The surface this binder covers is a stretch of largely hydrophobic strands, flanked by loops from both ends of the chain, on the tRNA-binding domain of methionine--tRNA ligase from Picrophilus torridus. All structures and changes in binding described here are computed, not measured.

Target sequence: KKINIDLMVGTVKYVNDHPNADNLYVLGVHADRDITIVSNIKKYLTPENLQGRRILLIRNVKPATIRGIKSEAIIIAVQHGERIIIPEVNADDGSRMK

Starting minibinder, the first baseline: VEFNDDASSATFELDPETGELVANAPDDDGYRVVTLSDLLRAPNAETRIDASFVETPNGRFLDLVVEVRVGDRVTRTPFRFKLV

Predicted structure:
């Protein structure tokens, strides 16, 4: 019933197109450490919108290999109509919400 | 001070000036607006977070209910995040 979620703050260090999937980004994110995230956020935002941004992550996910690249977290954002908004977060990388 | 029932049960919102997520929560004098950053820094047991996943035709979401309690006053504010 109750889910144990490890929400964490990270900073996007780089954003690249996924070499094997046109609809995905590969993001380098500094959180509790440097991690790699594969995300469909490409549908919504550009690398310029994301690079250097602090973001919220679900950190306690089972890593998944997506078209050959391991993804270690899931990005969360606010849906506002047809758009996605990354909320501003005033907390250090690796900060946890619990 | 006048209670705002909409604020005590309202969804969180983006503050147009700061871009931070905000919600109402109780304080010593009544209710005030707090930010997500404040919630991330809350060090005590007066803030509780319940989480659940929700799947809809429009995507997968994480629903949080943030409970803040000061004395007899309590707010429970839902936050819905899209998983991307």
């Amino acid at each position: 019933k109750k889910i144990n979620i490890d929400l964490m703050v990270g900073t996007v260090k780089y954003v690249n197109d996924h070499p094997n999937a046109d609809n995905l980004y590969v993001l380098g994110v500094h959180a509790d450490r440097d991690i790699t995230i594969v995300s469909n956020i490409k549908k919504y935002l550009t690398p310029e919108n994301l690079q250097g941004r602090r973001i919220l992550l679900i950190r306690n996910v089972k890593p998944a290999t997506i078209r050959g690249i391991k993804s270690e977290a899931i990005i969360i954002a606010v849906q506002h109509g047809e758009r996605i908004i990354i909320p501003e977060v005033n907390a250090d990388d690796g900060s946890r919400m619990k | 001070v006048e209670f705002n029932d909409d604020a005590s049960s309202a969804t969180f919102e983006l503050d147009p000036e700061t871009g931070e997520l905000v919600a109402n929560a109780p304080d010593d004098d009544g209710y005030r607006v707090v930010t997500l950053s404040d919630l991330l820094r809350a060090p005590n047991a007066e803030t509780r977070i319940d989480a659940s996943f929700v799947e809809t035709p429009n995507g997968r979401f994480l629903d949080l209910v943030v409970e803040v309690r000061v004395g007899d006053r309590v707010t429970r504010t839902p936050f819905r995040f899209k998983l991307v």

Versus the baseline, the variant with L to F at position 40, T to I at 47 and I to K at 49 is predicted to bind better. On the binder's helix, L40 meets only target M97, whereas F40 spreads across target L7, M8, V9, L56, V89 and S95 through M97. Binder K49 adds hydrogen bonds to the target backbone at M97 and K98, while I47 makes no lasting contact. The ring probably helps by filling a hydrophobic hollow, though no edit is isolated. All three carry forward.

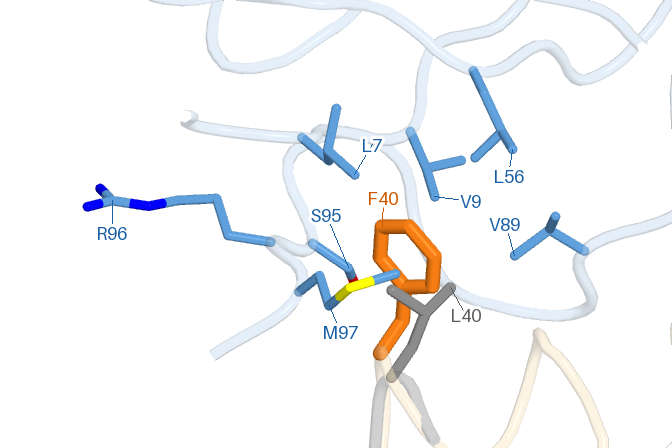
L to F at position 40 among target V9, L56, V89 and M97, with the old side chain gray, the new one orange and target residues blue. Dashes in these pictures mark polar contacts in a single prediction; the text goes by what most predictions agree on, which may be fewer bonds.

The binder with T to S at position 18, R to P at 41 and F to E at 53 is expected to underperform the baseline badly. No reliable pose emerges. Binder R41 had hydrogen-bonded to target N90, and F53 had covered target I3, I5 and I58, where a carboxylate is plausibly unwelcome.

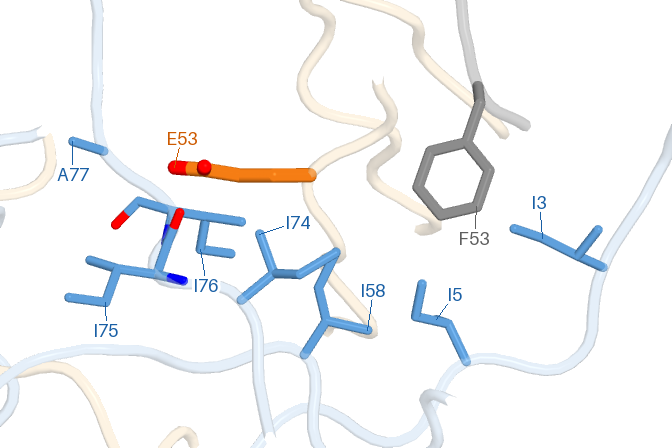
F to E at position 53, overlaid on the earlier pose near target I3, I5 and I58.

Editing P to D at position 43, D to F at 50, F to I at 61 and L to G at 62 sharply weakens predicted binding and leaves the pose unresolved. Of the replaced residues, only L62 had substantial contact, with target I5. Glycine removes that side chain and may loosen the binder's strand.

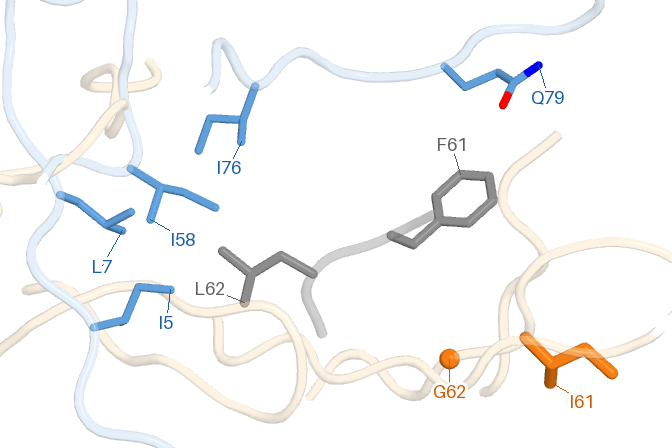
L to G at position 62 and F to I at 61, overlaid on the earlier pose near target I5, I58 and Q79.

With L to W at position 14, A to Y at 51, L to R at 62 and K to L at 82, the modelled binder is likely far looser than the baseline. Its placement is uncertain, but crowding is a reasonable suspect: binder A51 and L62 both rested against target I5, and L14 against target I85, and all three grow.

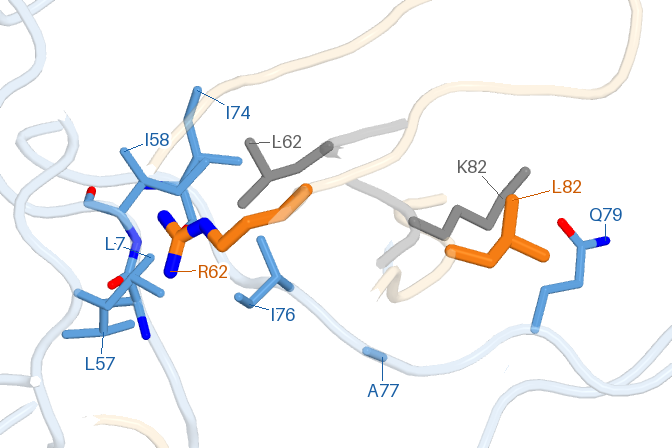
K to L at position 82 and L to R at 62, overlaid on the earlier pose near target I58, A77 and Q79.

In the prediction, D to P at position 28, T to S at 35, I to T at 47 and K to L at 82 leave binding about the same. Binder L82 loses lysine's hydrogen bond to target Q79 but keeps the backbone pairing with target A77 and lies against Y44 and I84. Binder T47 gains a hydrogen bond to target K98, and the other two positions lack steady contacts. The lysine appears dispensable, but the baseline stays.

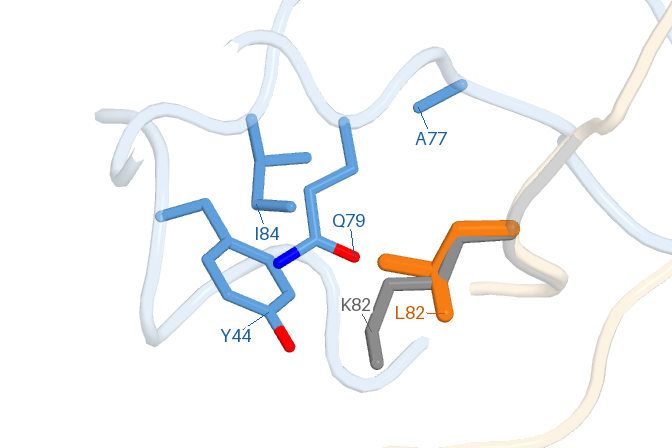
K to L at position 82 beside target Y44, A77, Q79 and I84.

Together, F to V at position 40, K to W at 49, L to Y at 62 and L to I at 83 are a large predicted setback, with no dependable pose. Valine probably cannot span the hollow that binder F40 fills, though the other edits also alter contact residues.

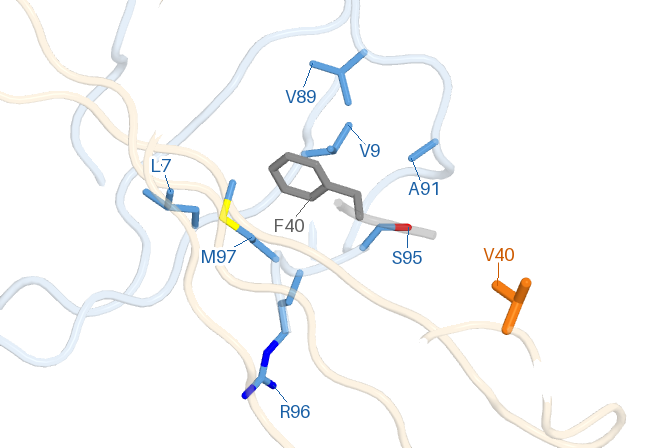
F to V at position 40, overlaid on the earlier pose near target V9, V89 and M97.

Against the baseline, the variant with S to P at position 9, E to R at 20, D to S at 28 and T to S at 35 is computed to bind better. Binder E20 sat against target E88, acid beside acid, and R20 forms a salt bridge there instead. That is the likeliest explanation, since the other edited positions have no steady target contact. Binder L14 and P16 also pick up target H80. All four edits join the baseline.

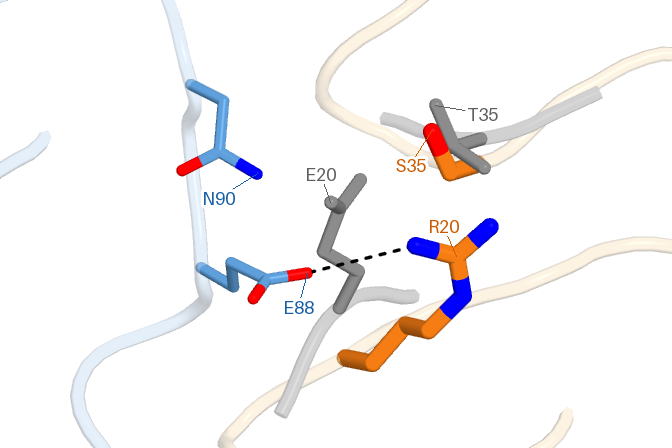
E to R at position 20 and T to S at 35, with target E88 and N90.

The binder carrying R to Y at position 20, F to V at 61, L to K at 62 and F to R at 81 falls far short of the baseline in prediction. It cannot be placed reliably. The edits remove the salt-bridging arginine and put charges where binder L62 met target I5 and binder F81 met target L56, I76 and V78, probably a poor exchange.

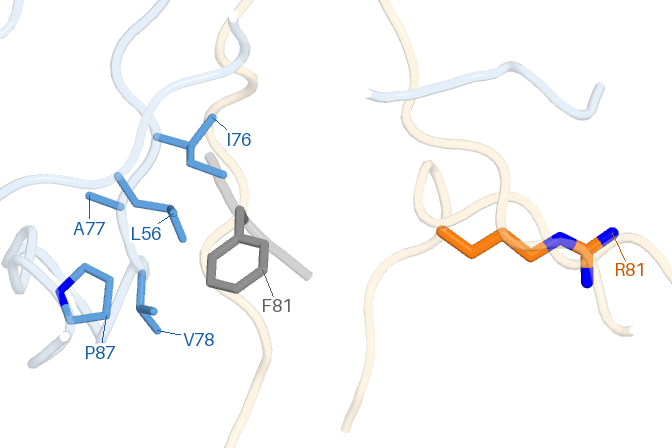
F to R at position 81, overlaid on the earlier pose near target L56, I76 and V78.

Changing L to V at position 14, D to S at 27, F to P at 53 and K to L at 82 strengthens predicted binding. Binder V14 retains target V78, H80 and I85, while binder P53 keeps target I3 but releases I5 and I58. Binder L82 trades side-chain hydrogen bonds to target Y44 and Q79 for packing against Y44, and binder S27 has no steady partner. These contacts do not clearly explain the gain. All four edits are kept.

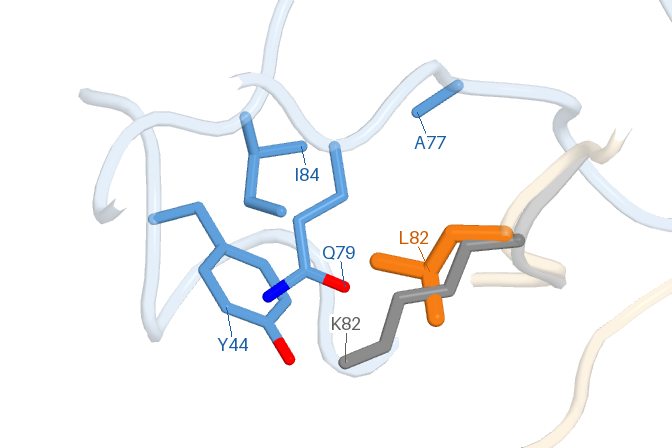
K to L at position 82, with target Y44, A77, Q79 and I84.

With E to D at position 17, L to Y at 64 and L to R at 83, the binder is expected to be much looser than the baseline, and its pose is undetermined. Binder L83 had nestled against target I58 and I74, which offer nothing to compensate a charge. The other two positions only grazed the target.

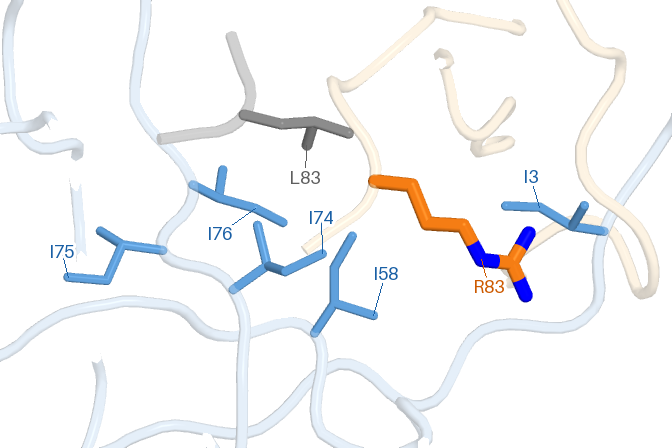
L to R at position 83, overlaid on the earlier pose near target I58, I74 and I76.

As modelled, F to Y at position 12, G to I at 19, L to I at 39 and F to E at 61 greatly decrease binding. The pose shifts: binder position 19 loses its backbone hydrogen bond to target E88, position 61 leaves target Q79, and position 12 no longer brushes target V78. Binder I39 still reaches target M97. Glycine may permit a backbone geometry that isoleucine resists.

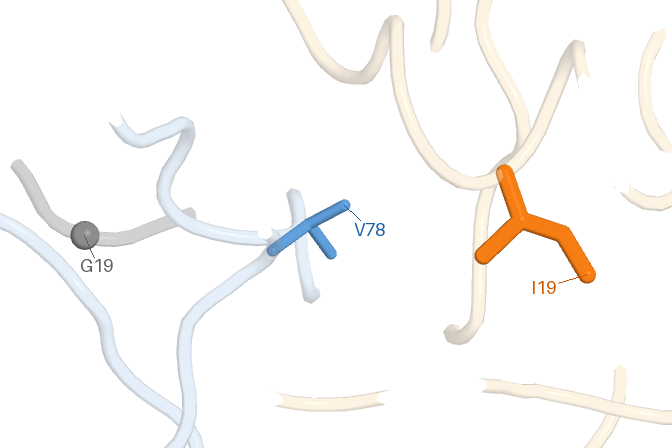
G to I at position 19, with target V78 and the old binder overlaid on the new pose.

The prediction for R to M at position 20, L to I at 39 and R to F at 41 is a major setback. The salt bridge to target E88 disappears, and binder position 39 loses target M97. Binder F41 touches target A91 and S95 but gives up the hydrogen bond to N90. The new packing apparently cannot repay these losses.

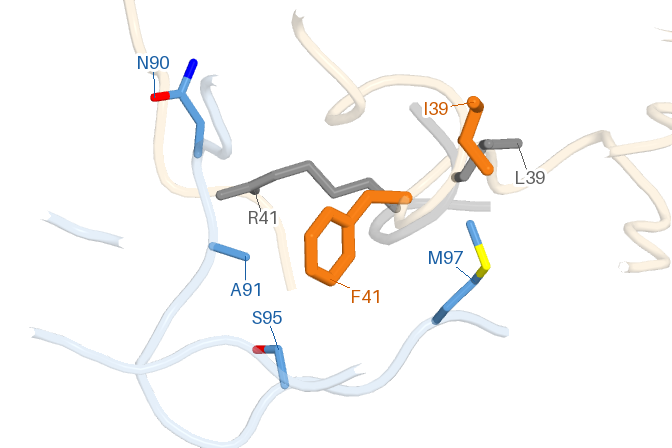
R to F at position 41 and L to I at 39, near target N90, A91, S95 and M97.

Relative to the baseline, the variant with F to P at position 40, K to I at 49 and F to Y at 61 is predicted to bind far worse. No trustworthy pose results. Proline removes the broadly packed ring and may distort the helix, while isoleucine's side chain cannot hydrogen-bond to the target backbone at M97 and K98.

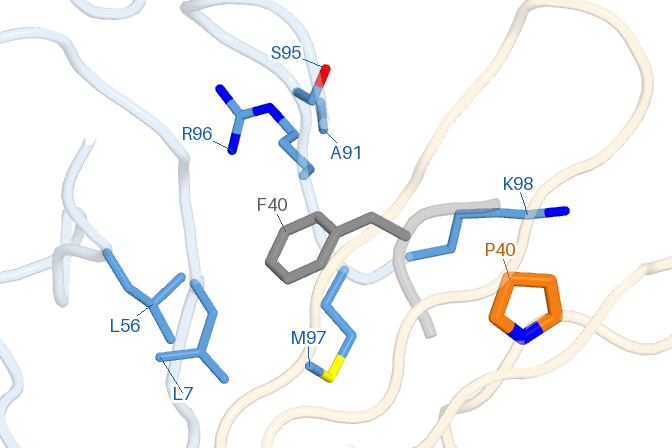
F to P at position 40, overlaid on the earlier pose near target L56, S95 and M97.

The binder with D to L at position 15, I to V at 47, L to D at 62 and F to L at 81 is computed to trail the baseline widely. Its pose is doubtful. Binder D62 would bring charge near target I3, I5 and I58, and binder L81 offers less surface to target I76 and V78.

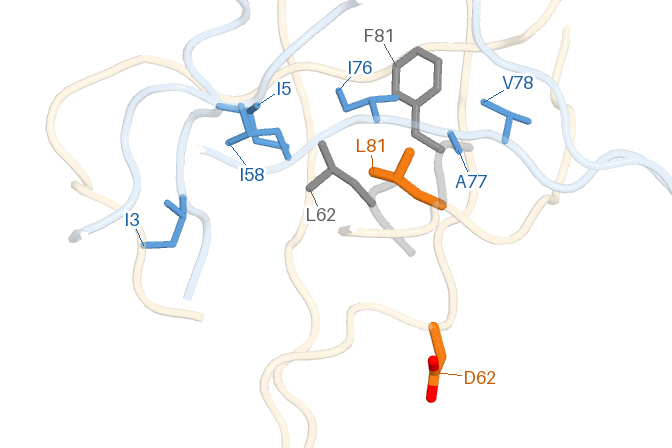
F to L at position 81 and L to D at 62, near target I5, I58, I76 and V78.

Editing F to R at position 12, L to F at 36, A to L at 51 and F to R at 81 severely weakens modelled binding, with no settled pose. Both arginines would lie near hydrophobic target V78. Larger side chains may also crowd binder position 36 against target L56 and P87, and position 51 against target I5.

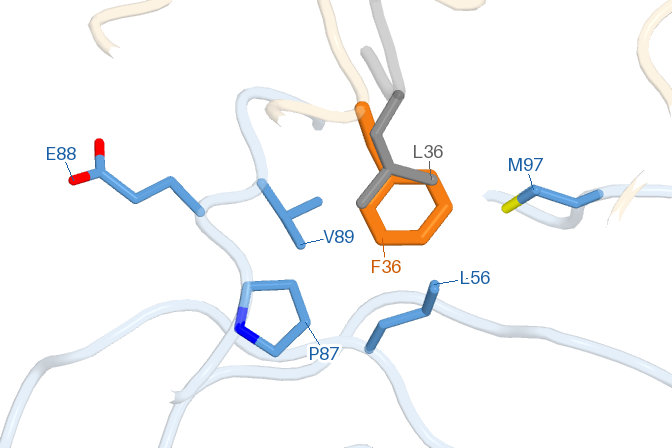
L to F at position 36 near target L56, P87 and V89.

With P to E at position 16, F to L at 40, P to V at 53 and F to M at 81, the predicted complex is likely far looser than the baseline. The binder moves, and its E16 and L40 hold no steady contacts where P16 met target H80 and R83 and F40 filled the hollow. Binder M81 keeps target I76 but loses V78, and binder V53 only skims target I3. The shift makes blame hard to assign.

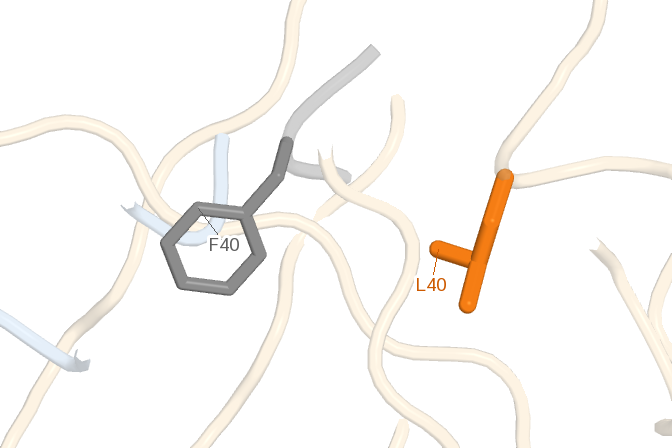
F to L at position 40, with the old binder overlaid on the new pose and no target residue near enough to draw.

The best design combines the edits of the first, seventh and ninth variants and is predicted to bind far better than the start.

Final sequence: VEFNDDASPATFEVDPETGRLVANAPSSDGYRVVSLSDLFRAPNAEIRKDASPVETPNGRFLDLVVEVRVGDRVTRTPFRFLLV

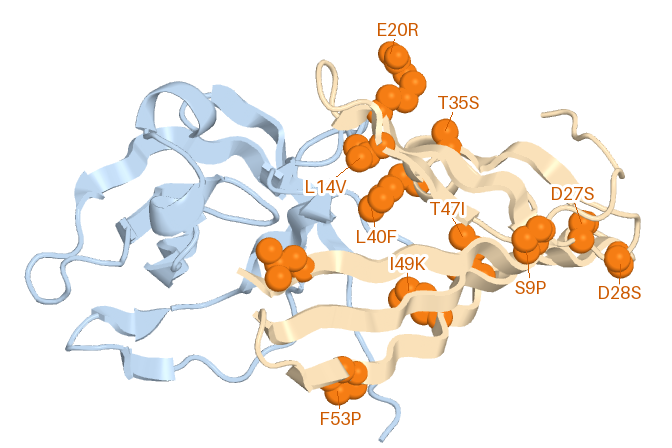
The final complex, target pale blue and binder pale orange, with side chains that differ from the start as orange spheres.

The predictions favor a binder with phenylalanine at position 40, filling the hollow around target V9, L56, V89 and M97. They also favor a hydrophobic final strand, with binder F81 on target I76 and V78, binder L83 on target I58 and I74, and binder L82 and V84 pairing backbones with target A77 and I75. Around these, the preferred polar contacts are binder G19 and R20 to target E88, binder R41 to the target backbone at N90, and binder K49 to that at M97 and K98. Because edits come in groups, each preference is an inference. On that footing, the things to avoid are shrinking binder position 40 or 81, enlarging 19 or 51, replacing L62, and putting charge at 53, 81 or 83, where the target surface is hydrophobic.